# Editing a nanobody against an Xre/MbcA/ParS-like antitoxin domain

We began with a nanobody resting its CDR2 and CDR3 loops against a largely helical face of its target, an antitoxin Xre/MbcA/ParS-like toxin-binding domain-containing protein from Rhodobacterales. The structures were computed rather than measured, so every effect on binding is a prediction.

The target: MTISALLQLVAAYPSLRRKSVLQRFIGISERAIKARVSRNPGATLSMEQSLRAAQLAEILEKATQVLGARDAAEAWMGRRAMGLDGMVPLDLLAMPDGFPMLRDHLIRMEYGVYI

The starting nanobody, numbered sequentially rather than by an antibody scheme: DVQLQESGGGSVQAGGSLTLSCTASGLKSGGPSMGWYRQAPGKERELIATIAAFNIKIYKDSVQGRFIITRDNTGDNTKSTVTLQMNRLKPEDTAVYYCNTNDPIYGINTWGQGTRVTVSS

Predicted complex (target, then binder):
Amino acid sequence: MTISALLQLVAAYPSLRRKSVLQRFIGISERAIKARVSRNPGATLSMEQSLRAAQLAEILEKATQVLGARDAAEAWMGRRAMGLDGMVPLDLLAMPDGFPMLRDHLIRMEYGVYI
Amino acid sequence: DVQLQESGGGSVQAGGSLTLSCTASGLKSGGPSMGWYRQAPGKERELIATIAAFNIKIYKDSVQGRFIITRDNTGDNTKSTVTLQMNRLKPEDTAVYYCNTNDPIYGINTWGQGTRVTVSS
Repeated sequence: MTISALLQLVAAYPSLRRKSVLQRFIGISERAIKARVSRNPGATLSMEQSLRAAQLAEILEKATQVLGARDAAEAWMGRRAMGLDGMVPLDLLAMPDGFPMLRDHLIRMEYGVYI
Repeated sequence: DVQLQESGGGSVQAGGSLTLSCTASGLKSGGPSMGWYRQAPGKERELIATIAAFNIKIYKDSVQGRFIITRDNTGDNTKSTVTLQMNRLKPEDTAVYYCNTNDPIYGINTWGQGTRVTVSS
């Protein structure tokens, strides 16, 4: 995927700029993104980075679906969740094994079995 | 369960074009990743093109600018059709192409039976 496409995803979900999520989950810093786009507007992510970015898009779009709106999903990303033992969803994305935990929580919320 | 219907493929001379199509049915939500992998004899299966949530398109570098993936987002969220337009085909594009659906939210990963593409010099 192009880095411009990643920037469009971040524009739709500004919480991705927080807590080093881009560096920790995708493996590219915001500084590196800006430098790459400045030199080459058509610059692309690696295959591995692109697949990780697609995972972020999938979980964020799922959260938007479950919560009913994008701004609701963004607010949820930054708030402590009882169903996550008081952890913040954004902090989970920055952790090595946080994606499965966040995914499972969203599925529980979808079926009305949430904490 | 997810079911895949593949179509397209065949033989073409170098520089020619082919179109692959894949329809997934039985989806739990609209928006799993869908795309194609290919496998040449004696080689590992490799990702060629995929379209994911937020209309994210991912291409292998060697097909970037030659292959175009698109998704039909009309109607029912339990069905999705993706199309791979393959232009300026080269002999190294010769492989069996497998449609794939991957939904990491529900842990779904489904493969098509494969479509042969042959590009002669």

In CDR2, Ala53, Phe54, Ile56 and Ile58 covered a patch including the target's Met1, Leu9, Leu51 and Ala57. In CDR3, Ile105 lay against the target's Ile59, Lys62, Arg103 and Ile107. Every edit below was made in the nanobody.

## Ser33Thr and Tyr106Phe

The model made this first design far less likely to bind than the start. Ser33, in CDR1, had hydrogen-bonded to the target's Glu58, and Tyr106, in CDR3, to its Lys62 and Glu110. Threonine adds a methyl group and phenylalanine lacks the hydroxyl, but with no reliable pose, we could not tell which mattered.

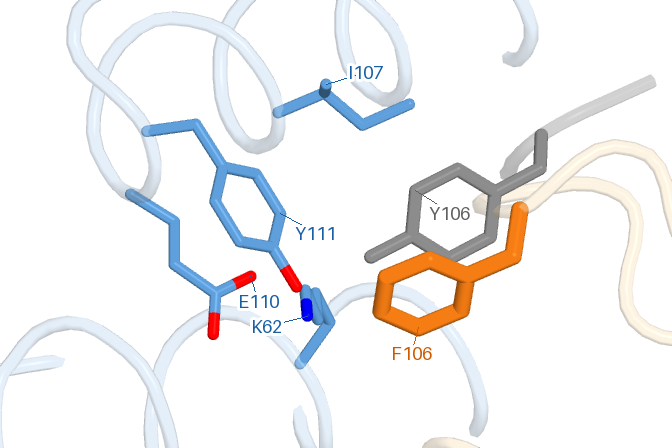
Tyr106Phe near target Lys62 and Glu110, with the old side chain gray, the new one orange and target residues blue. These views use one predicted model apiece and draw its polar contacts as dashes; the text follows the consensus of the predictions, so the two can differ.

## Ile58Arg and Asn102Asp

These edits were predicted to be severely damaging, and no convincing complex formed. Ile58 had nestled against the target's Met47, Ser50 and Leu51, a plausibly poor home for a charge. Asn102, in CDR3, had made no steady contact.

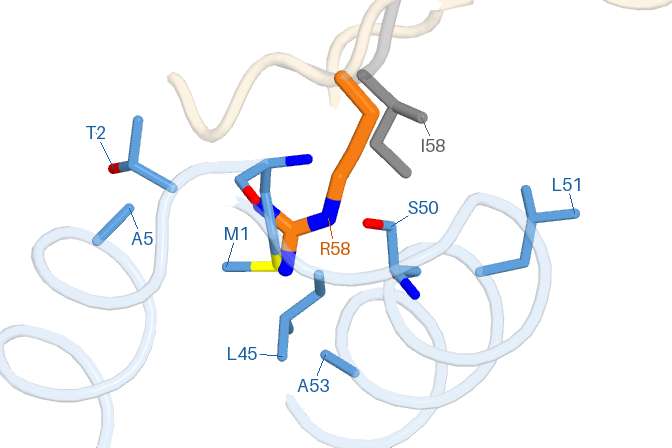
Ile58Arg, overlaid on the earlier pose, near target Met1, Ser50 and Leu51.

## Ile58Leu and Asp103Ile

Binding again became much less likely, by the model, and the pose was uncertain. Removing Asp103 should have eased repulsion from the target's Glu58. Perhaps the aspartate supported CDR3's shape, or leucine's different branching fitted poorly against the target's Leu51.

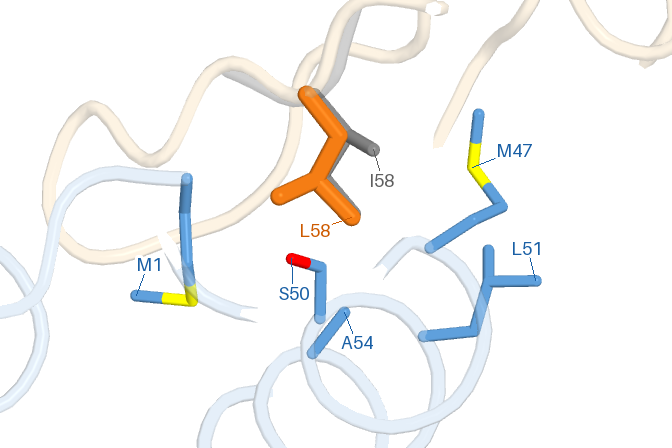
Ile58Leu, overlaid on the earlier pose, near target Met47, Ser50 and Leu51.

## Ile56Leu and Ile105Trp

This pair was predicted to be advantageous, and the design became the current lead. Leu56 still touched the target's Met1. Trp105 kept isoleucine's partners, added the target's Leu106, and both pressed against and hydrogen-bonded to its Glu58. A broad ring with an NH donor seemed suited to this mixed surface, though neither edit was tested alone.

Elsewhere, Phe54's backbone gained a hydrogen bond to the target's Glu61. Tyr106 lost its bond to the target's Lys62, while Ala53 and Ile58 lost contact with the target's Glu61 and Met47, respectively.

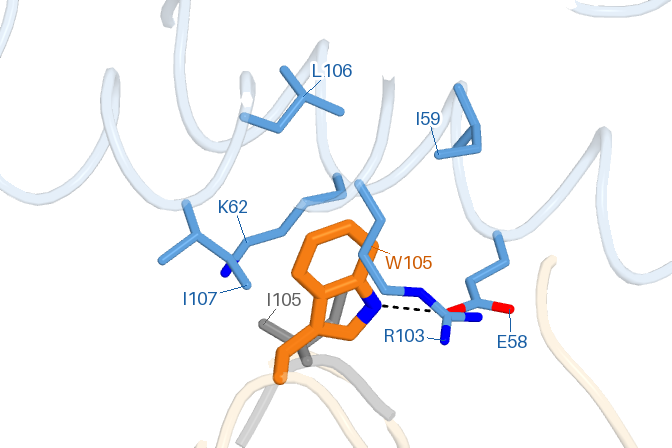
Ile105Trp, with the old binder overlaid on the new pose, near target Glu58, Ile59, Lys62 and Leu106.

## Phe54Tyr and Leu56Ile

By the model, this design was less likely to bind than the current lead. Tyr54 kept the target's Leu9 and Glu61 but lost its Gln8, Ala12 and Tyr13, suggesting that the hydroxyl unsettled the ring. Ile56 touched the target's Ala54 as well as Met1.

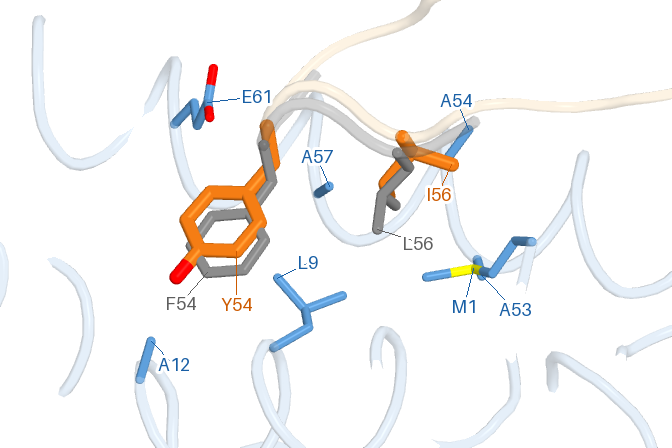
Phe54Tyr and Leu56Ile near target Met1, Leu9, Ala12 and Glu61.

## Phe54Gly and Ile58Val

The prediction here was heavy damage, with no dependable pose. Glycine removed the ring covering the target's Leu9 and Ala12, and valine shortened the side chain against its Leu51. Both probably sacrificed hydrophobic burial.

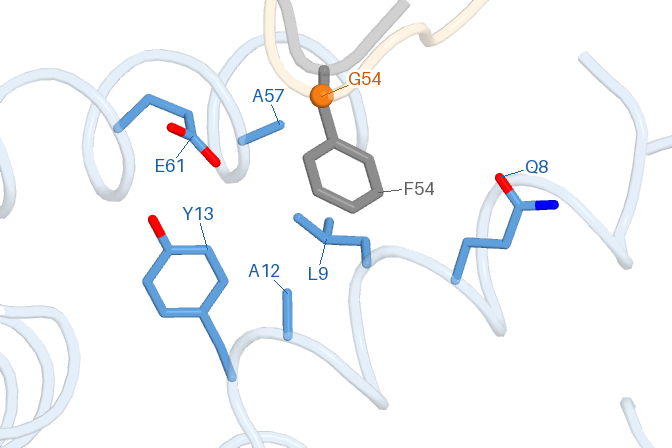
Phe54Gly near target Gln8, Leu9, Ala12 and Tyr13.

## Leu56Tyr and Ile58Leu

The modelled chance of binding fell steeply, and the nanobody found no settled position. Tyrosine may have been too bulky beside the target's Met1, while leucine again changed the shape presented to its Ser50 and Leu51.

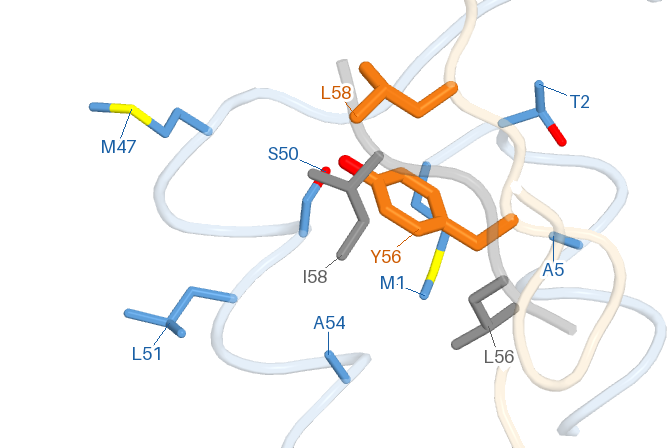
Leu56Tyr and Ile58Leu near target Met1, Ser50 and Leu51.

## Leu56Thr and Ile58Trp

This combination was predicted to be very damaging and gave no trustworthy complex. Threonine offered the target's Met1 less nonpolar surface, and tryptophan may have crowded its Ser50 and Leu51.

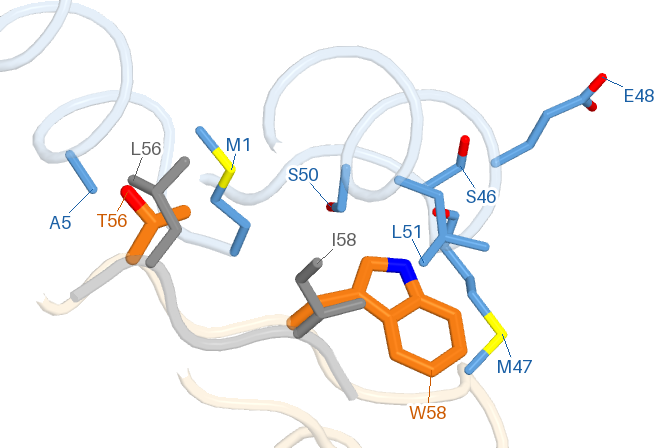
Leu56Thr and Ile58Trp, overlaid on the earlier pose, near target Met1, Met47 and Leu51.

## Ala53Arg and Tyr59Ile

The model judged binding far less likely and could not place the nanobody reliably. Ala53 had sat against the target's Ala57 and Glu58, where arginine might have lacked room despite its complementary charge. Tyr59, in CDR2, had only grazed the target's Met47.

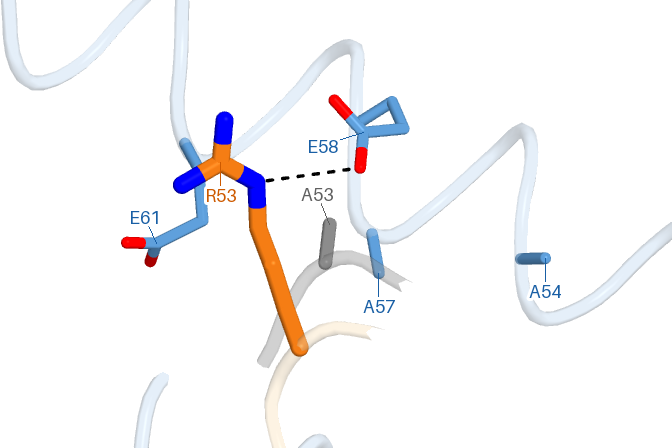
Ala53Arg near target Ala57, Glu58 and Glu61.

## Leu56Tyr and Trp105Glu

Predicted damage was again large, leaving no clear pose. Glutamate gave up tryptophan's broad contact and would bring negative charge near the target's Glu58. Tyr56, beside the target's Met1, may also have contributed.

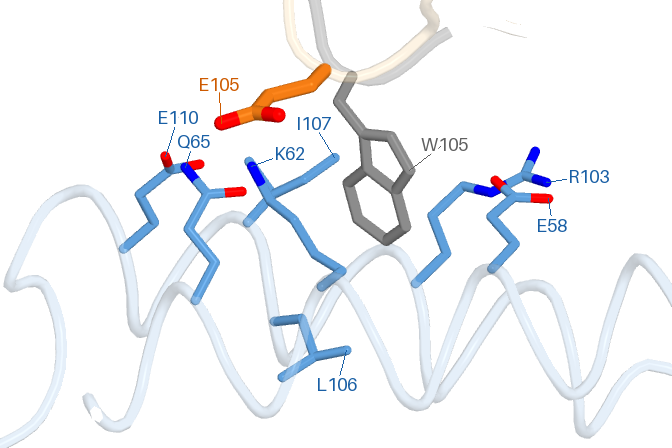
Trp105Glu, overlaid on the earlier pose, near target Glu58, Lys62 and Arg103.

## Leu56Ile and Pro104Arg

These edits left the design less likely to bind, by the model. Pro104 had only brushed the target's Glu58 and Arg103, whereas Arg104 formed a salt bridge with that glutamate. Ile56 again added the target's Ala54, and Phe54 lost the target's Tyr13. The new contacts did not explain the decline; perhaps proline's rigidity mattered, or leucine fitted better.

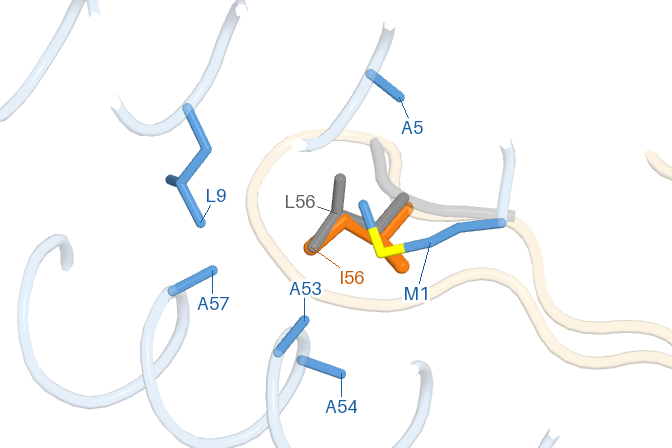
Leu56Ile near target Met1, Ala5 and Ala54.

## Gly30Pro and Tyr106His

The model rated this design more likely to bind, making it the current lead, with Leu56 and Trp105 retained. Neither new residue made steady target contact; nor had Gly30, in CDR1, and Tyr106 had only skimmed the target's Lys62, Gln65 and Glu110.

The benefit was presumably indirect, perhaps through loop shape. Phe54 now leaned on the target's Glu61 instead of its Tyr13, framework Lys60 reached the target's Met47, and Pro104 met its Phe99.

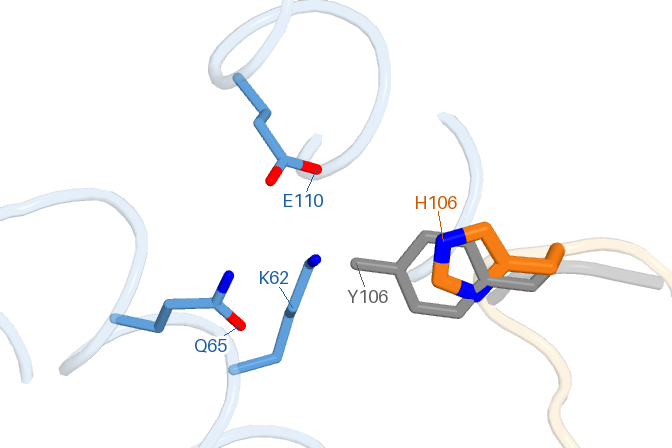
Tyr106His near target Lys62, Gln65 and Glu110.

## Lys57Thr and Ile58Thr

Together these were predicted to be strongly damaging. Thr57 preserved lysine's backbone-to-backbone hydrogen bond with the target's Met1, and Thr58 touched its Met47, Ser50 and Leu51. However, Ala53 came away from the target's Ala57 and Glu58, and Phe54 traded the target's Gln8 for Tyr13. A smaller, polar residue at 58 may have reseated CDR2.

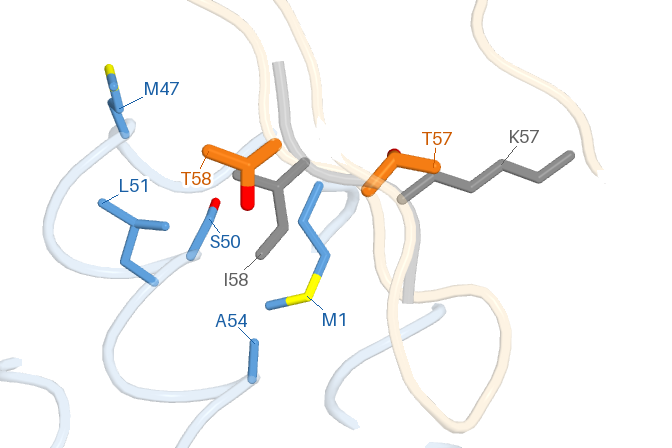
Ile58Thr and Lys57Thr near target Met1, Met47 and Leu51.

## Phe54Leu and Tyr59Ile

Binding was less likely for this design, by the model. Leu54 lost the target's Gln8, Leu9 and Ala12 and the backbone bond to its Glu61, keeping only side-on contact with that glutamate. Hydrophobicity alone seemed insufficient. Ile59 scarcely touched the target, whose Met47 now met Ile58 instead of Lys60.

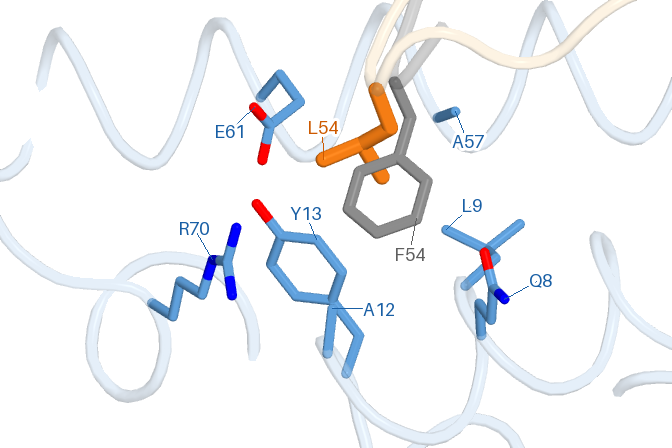
Phe54Leu near target Gln8, Leu9, Ala12 and Glu61.

## Leu56Tyr and Tyr59Phe

The model predicted serious damage and offered no firm pose. Leu56 had been lying against the target's Met1 and Ala5, while Tyr59 hardly reached its Met47. Every design with Tyr56 had now lost its pose, making that ring the likelier cause.

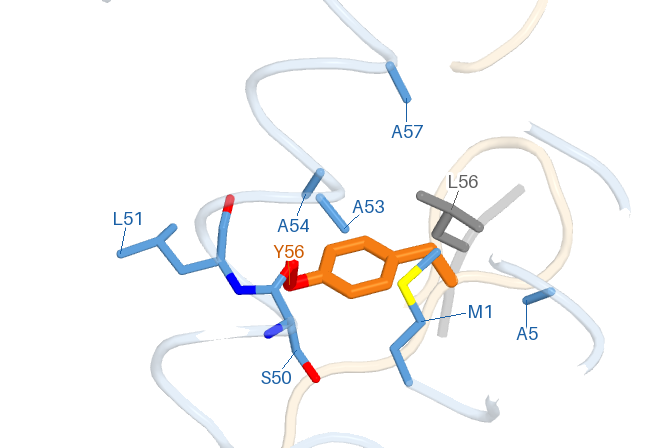
Leu56Tyr near target Met1, Ala5 and Ala54.

## Phe54Tyr and Ile58Tyr

This design was far less likely to bind, by the model, and its placement was unresolved. Tyr54 had allowed a pose earlier, so suspicion fell more on Tyr58, a bulky replacement against the target's Ser50 and Leu51.

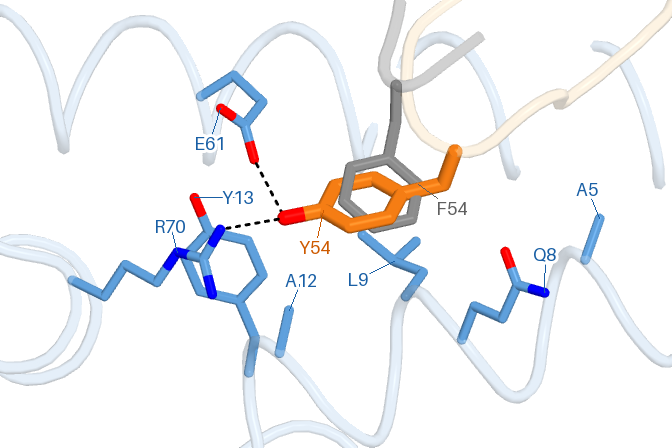
Phe54Tyr near target Gln8, Leu9, Ala12 and Glu61.

## Gly30Pro, Ile56Leu, Ile105Trp and Tyr106His together

The best design overall carried these four edits. It had a confidently modelled interface and was predicted to be far more likely to bind than the start.

Its sequence: DVQLQESGGGSVQAGGSLTLSCTASGLKSPGPSMGWYRQAPGKERELIATIAAFNLKIYKDSVQGRFIITRDNTGDNTKSTVTLQMNRLKPEDTAVYYCNTNDPWHGINTWGQGTRVTVSS

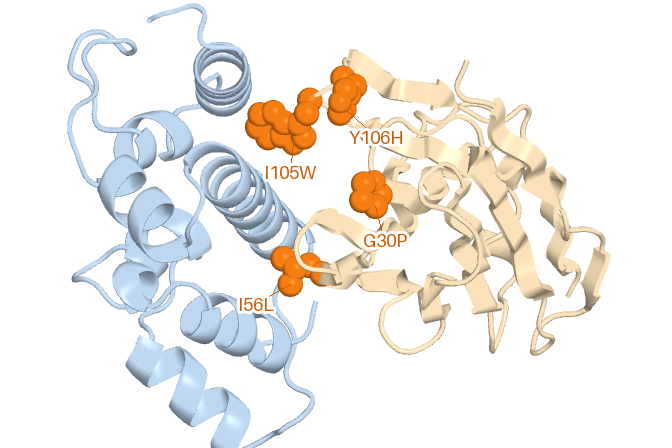
The final complex, with the target pale blue, the nanobody pale orange and side chains that differ from the start as orange spheres.

So what did this target want? Since edits came in pairs, single-position preferences remained inferences. In CDR2, the predictions favored a small Ala53 against the target's Ala57, the Phe54 ring over its Leu9 and Ala12, Leu56 beside its Met1 and Ala5, and Ile58 against its Ser50 and Leu51. Backbone hydrogen bonds tied Phe54 and Lys57 to the target's Glu61 and Met1, respectively, while framework Leu47, Lys60 and Asp61 held its Met47. In CDR3, the predictions favored Pro104 by the target's Phe99, and Trp105 spanning its Ile59, Leu106 and Ile107 while hydrogen-bonding to its Glu58.

They argued against replacing Phe54 or Ile58, even with close relatives, and against tyrosine at 56, arginine at 53 or 104, and glutamate at 105. Closely fitted nonpolar side chains, backed by a few hydrogen bonds, were predicted to serve better than added charge.